A phenylalanine flanked by a methionine and an aspartate, in a loop between helices, is the most distinctive residue of this site on an ACB domain-containing protein from Ustilaginaceae. The binder was an 83-residue helical miniprotein. All structures and outcomes here came from prediction, and none was measured.

Target sequence: MRMDLLLSADYPAGSRFSSLPLPHTILHPYIHPDSKATSHIMSAEAKFNKAVSIVGSLPKDGPVQPTQDDQLKFYGYYKQATIGDVNTKKPGMFDLTGKYKWEAWNKNQGMSKEDAQKAYVEALLAILKKHEGEGDSSDYIQQIESA

Starting binder: SEEEMWKAIIEALERILRDFYRRLMERARKRGEKGEEVAKKLLEEFLDFFKELVLTNEPSQAEEIKSKAEKKKEKLLEEIEKV

The binder's first helix lay against that phenylalanine, target F94, and the target's N-terminal segment. Its second helix met target M93, L96, Y100, E103 and Q68. Each step was made on the parent sequence, the best design up to that point.

## Step 1: L55D

Binder L55, in the second helix, rested against target Q68. With L55D, the modelled interaction got much weaker, and the binder could not be placed reliably. A short, charged side chain probably pays heavily to shed water here, particularly near target D69.

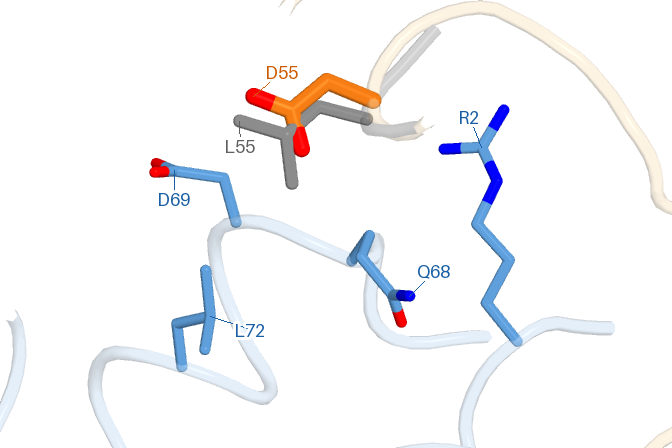
L55D near target Q68 and D69, laid onto the parent's pose, with the old side chain gray, the new one orange and target residues blue. Each close-up shows one of several predicted models, with close polar atoms joined by dashes; some don't hold up in repeat predictions, and the text doesn't count them.

## Step 2: L55A

L55A trimmed the same leucine, the neighbour of target Q68, to a methyl group. It came out far behind in the prediction, with no dependable binding arrangement. Charge alone therefore could not explain the previous step, and leucine's nonpolar bulk seemed to matter.

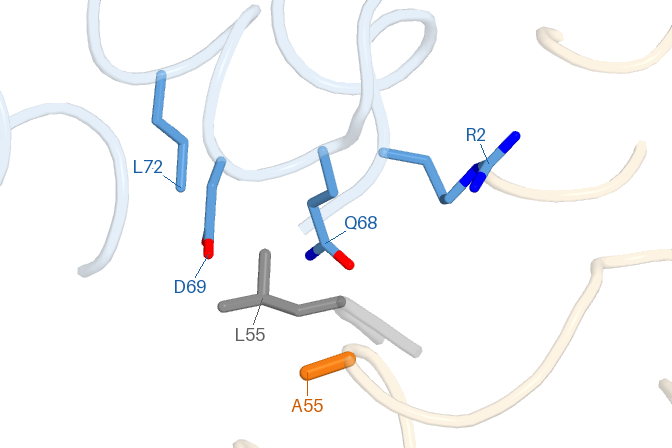
L55A with target R2, Q68, D69 and L72.

## Step 3: R18L

In the first helix, R18L replaced an arginine that lay against target F94. The change was predicted to impair binding severely, leaving the binder's placement uncertain. Arginine can lay its long chain and flat, charged tip along an aromatic ring, which leucine may be too short to imitate.

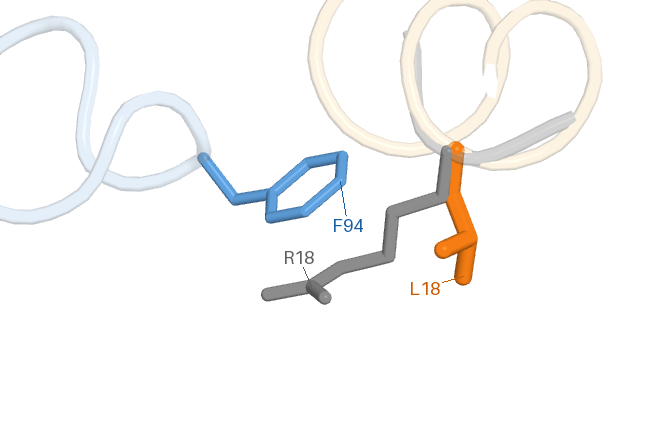
R18L beside target F94.

## Step 4: L55W

L55W put a large aromatic where leucine had touched target Q68. The modelled interaction became far weaker, and no trustworthy pose emerged. Hydrophobicity was evidently not enough, and the rigid indole may have been too large.

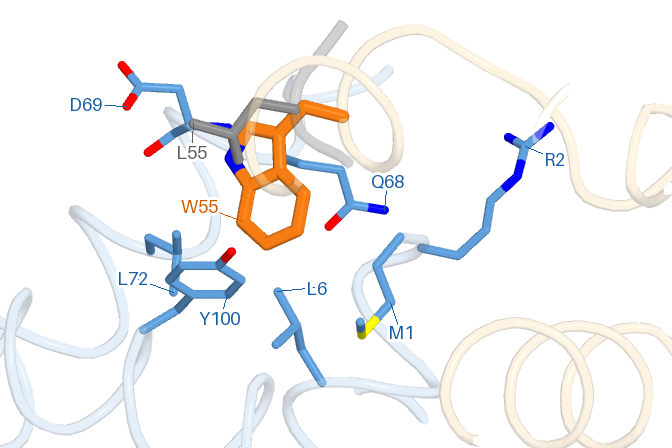
L55W among target R2, Q68, D69, L72 and Y100.

## Step 5: P59A

P59A changed a binder loop residue that had no consistent contact with the target. This design came out ahead in the prediction and became the parent sequence. The alanine made no lasting contact either, so any benefit was presumably indirect, perhaps through a less constrained backbone.

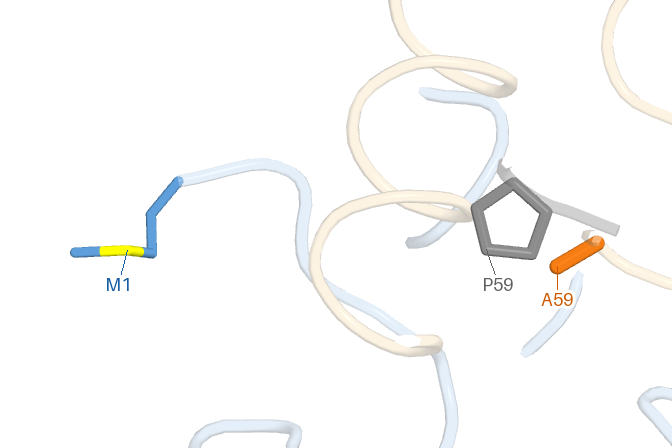
P59A with target M1.

## Step 6: R18I

R18I exchanged the arginine against target F94 for a β-branched hydrophobe. Predicted binding was impaired. Isoleucine still reached the ring, yet neither aliphatic replacement had matched arginine, suggesting that its length or charge was useful.

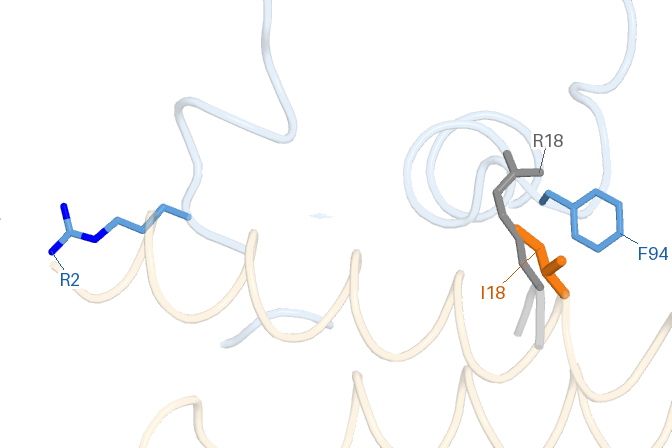
R18I with target F94 and R2.

## Step 7: E14P

Binder E14, in the first helix, touched target F94 and L96 and hydrogen-bonded to the L96 backbone, though it sat near the like charge of target D95. E14P made the modelled interaction much weaker, with no reliable placement. Proline removes the charge, but it cannot make that hydrogen bond and probably distorted the helix.

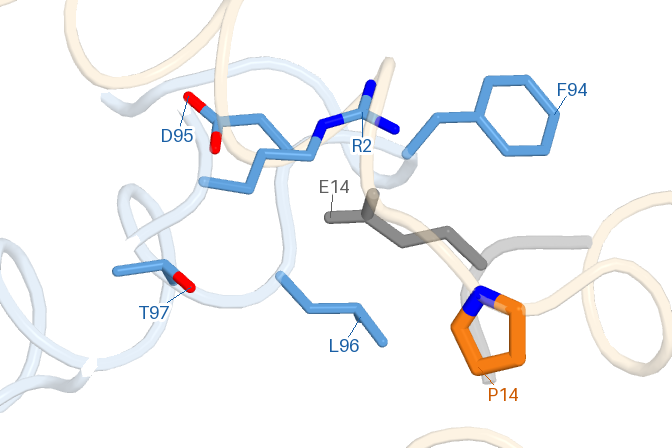
E14P laid onto the parent's pose, beside target F94, D95, L96 and T97.

## Step 8: E14P+F50G

E14P+F50G combined the same proline with removal of the binder ring that leaned on target L96. The pair fell far behind in the prediction, again without a credible pose. The proline alone had done as much, so little could be learned about the glycine.

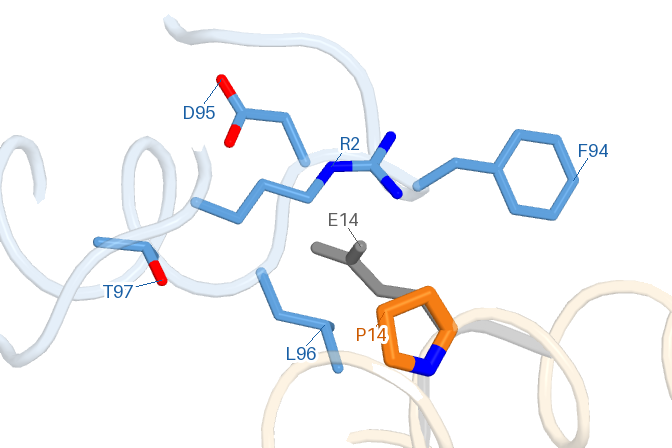
E14P from the double variant, laid onto the parent's pose near target F94, D95 and L96.

## Step 9: L43F

L43F enlarged a second-helix residue that touched target M93. It was predicted to impair binding. The phenylalanine reached both target M93 and F94, so wider contact did not help. Possibly the ring crowded a loop that leucine already fitted.

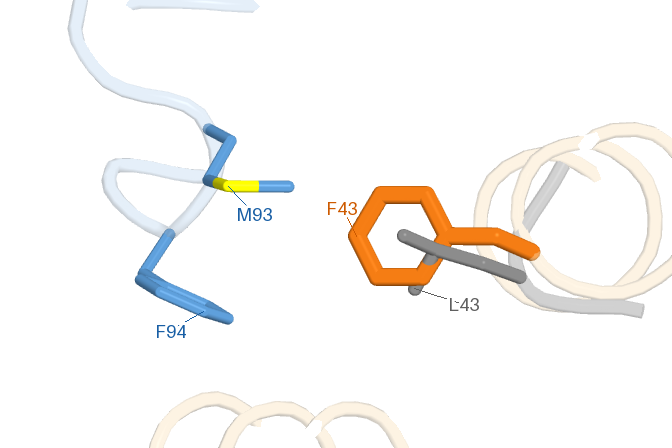
L43F with target M93 and F94.

## Step 10: L55Q

In the current parent sequence, binder L55 lay against target Q68 and D69. With L55Q, the modelled interaction weakened greatly, although the glutamine hydrogen-bonded to D69. Charged, small, bulky and neutral polar replacements had now all fared badly, pointing to a need for a medium-sized aliphatic side chain.

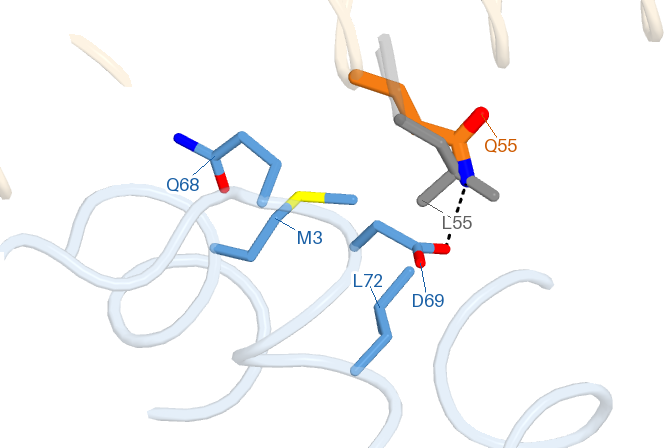
L55Q with target Q68, D69 and L72.

## Step 11: F50Q+V54I

F50Q+V54I changed two second-helix residues, which touched target L96 and Y100 respectively. The prediction came out about level, and the parent sequence was kept. Binder Q50 only grazed L96 and Y100, while I54 stayed against Y100. Binder E3 and K7 gained contact with target L5, but the hydrogen bond from the binder's K51 backbone to Y100 disappeared. These effects may have cancelled, though the ring at 50 appeared dispensable.

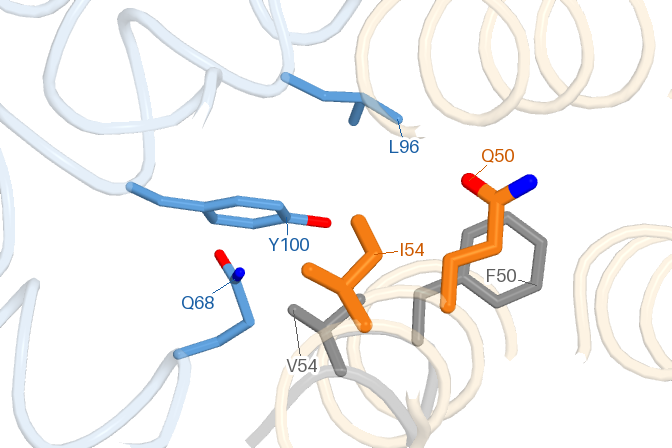
F50Q+V54I with target Q68, L96 and Y100.

## Step 12: E2N

Binder E2, at the start of the first helix, only brushed target D4. E2N was predicted to improve binding and was carried forward with P59A. The asparagine had no persistent target contact, so the interface offered no direct explanation. Removing a negative charge near D4 may have helped.

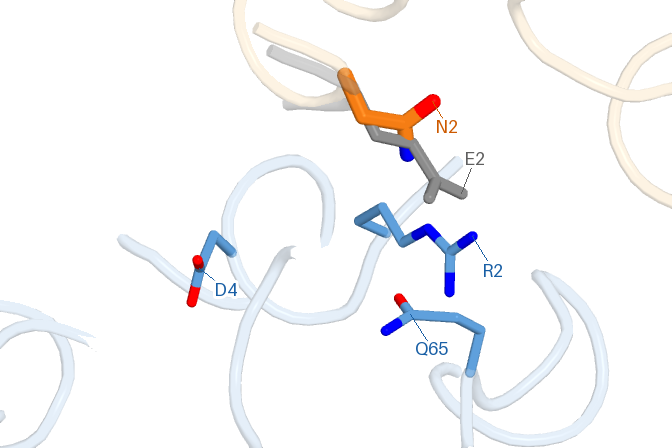
E2N with target R2, D4 and Q65.

## Step 13: W6I

W6I replaced the first-helix tryptophan, which by then lay against target L5 and Q68. It came out well behind in the prediction, by a large margin. The binder shifted, and isoleucine met target D4 instead. The broad indole had probably helped set the binder's position by spanning two parts of the target.

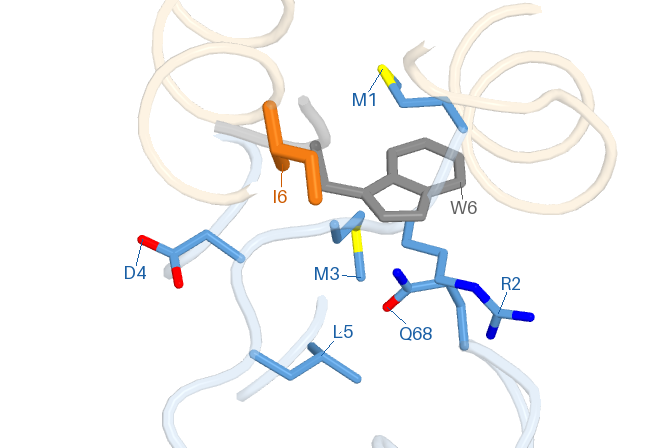
W6I with target D4, L5 and Q68.

## Step 14: L47Q+F50I

L47Q+F50I altered neighbouring turns of the second helix. Binder L47 had only skimmed target M93, L96, K99 and Y100, while F50 rested on L96. The modelled interaction got stronger, and both changes joined the parent sequence.

Binder Q47 settled against M93 and hydrogen-bonded to K99. I50 made only glancing contact with L96 and Y100, and binder L55 lost touch with target Q68. Glutamine plausibly suited its spot by offering methylenes to the methionine and an amide to the lysine, but neither change was tested alone, so the gain belonged to the pair.

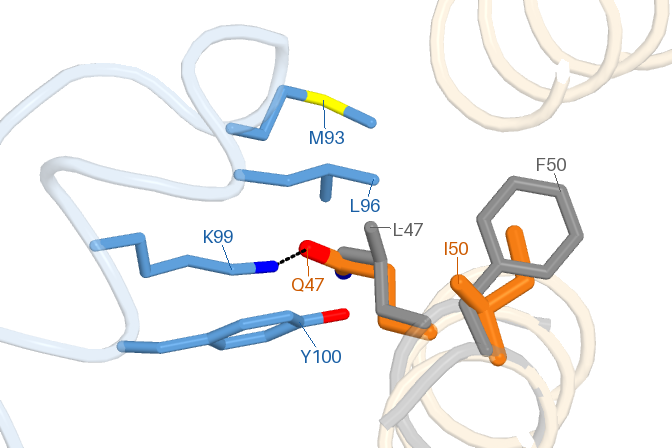
L47Q+F50I with target M93, L96, K99 and Y100.

## Step 15: I10Q

I10Q made polar a first-helix residue that touched target L5. The modelled interaction got weaker. Glutamine hydrogen-bonded to target T97, but binder E3 lost target D4, and the K51 backbone lost its bond to target Y100. The new bond apparently did not repay those losses and the missing hydrophobic contact.

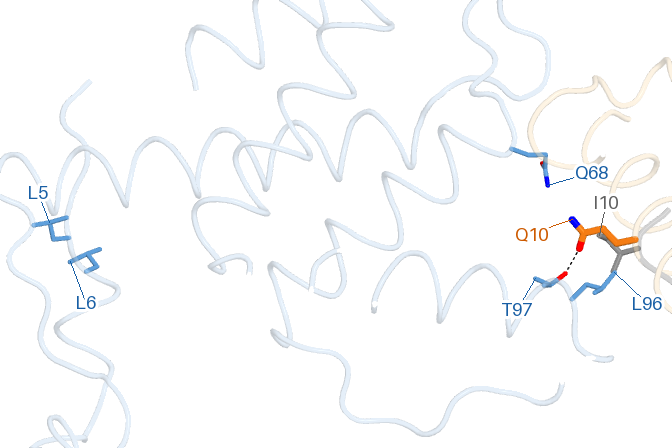
I10Q with target L5, L96 and T97.

## Step 16: N2T

N2T replaced an asparagine that now grazed target R2. Predicted binding was essentially unchanged, and asparagine stayed. Threonine just brushed target D4, consistent with a peripheral position where either small, neutral polar residue would serve.

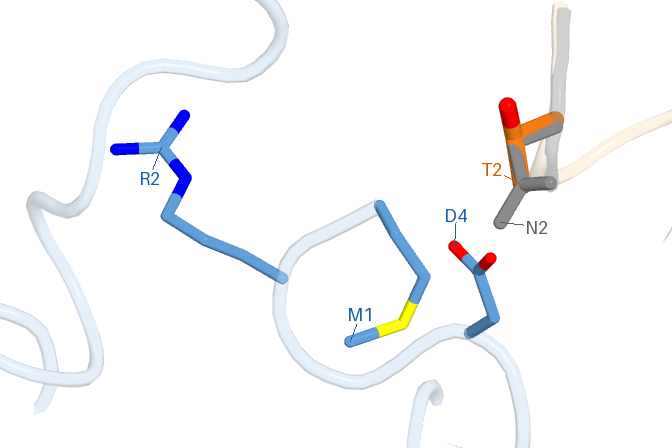
N2T with target M1, R2 and D4.

## What this target wants

The best design was the one from step 14, carrying E2N+L47Q+F50I+P59A. It came out far ahead of the starting binder in the prediction, with a confidently modelled interface.

Final binder: SNEEMWKAIIEALERILRDFYRRLMERARKRGEKGEEVAKKLLEEFQDFIKELVLTNEASQAEEIKSKAEKKKEKLLEEIEKV

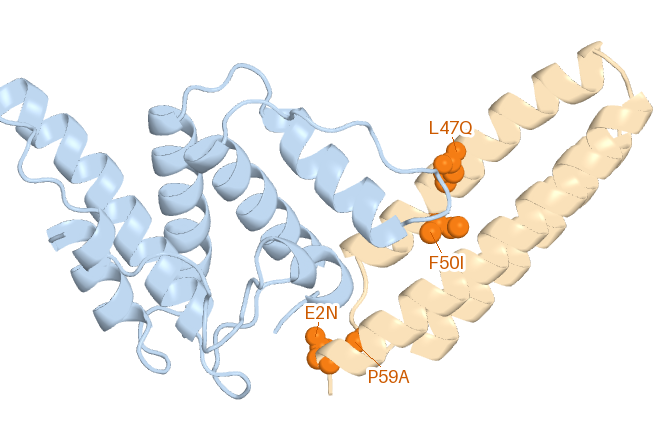
The final complex, with the target pale blue, the binder pale orange and side chains that differ from the start as orange spheres.

The predictions favored surrounding the target's M93–L96 loop with binder E14, L17, R18, Y21 and L43. Arginine did better than aliphatic residues against target F94, leucine did better than phenylalanine against M93, and E14 supplied a hydrogen bond to the L96 backbone. L17 and Y21 were never varied.

Along the target helix bearing K99, Y100 and E103, the favored design had a hydrogen-bonding glutamine at binder 47, paired with isoleucine at 50. Binder V54 lay against Y100, as did the untested K51, which also formed a salt bridge with E103. Near target L5, Q68 and D69, the predictions preferred a large aromatic at binder 6, a hydrophobe at 10 and, emphatically, leucine at 55. At the margins, they favored a neutral polar residue at 2 and alanine at 59.

They disfavored proline at binder 14, shrinking W6, enlarging L43, and trading the nonpolar contacts of I10 or L55 for a hydrogen bond.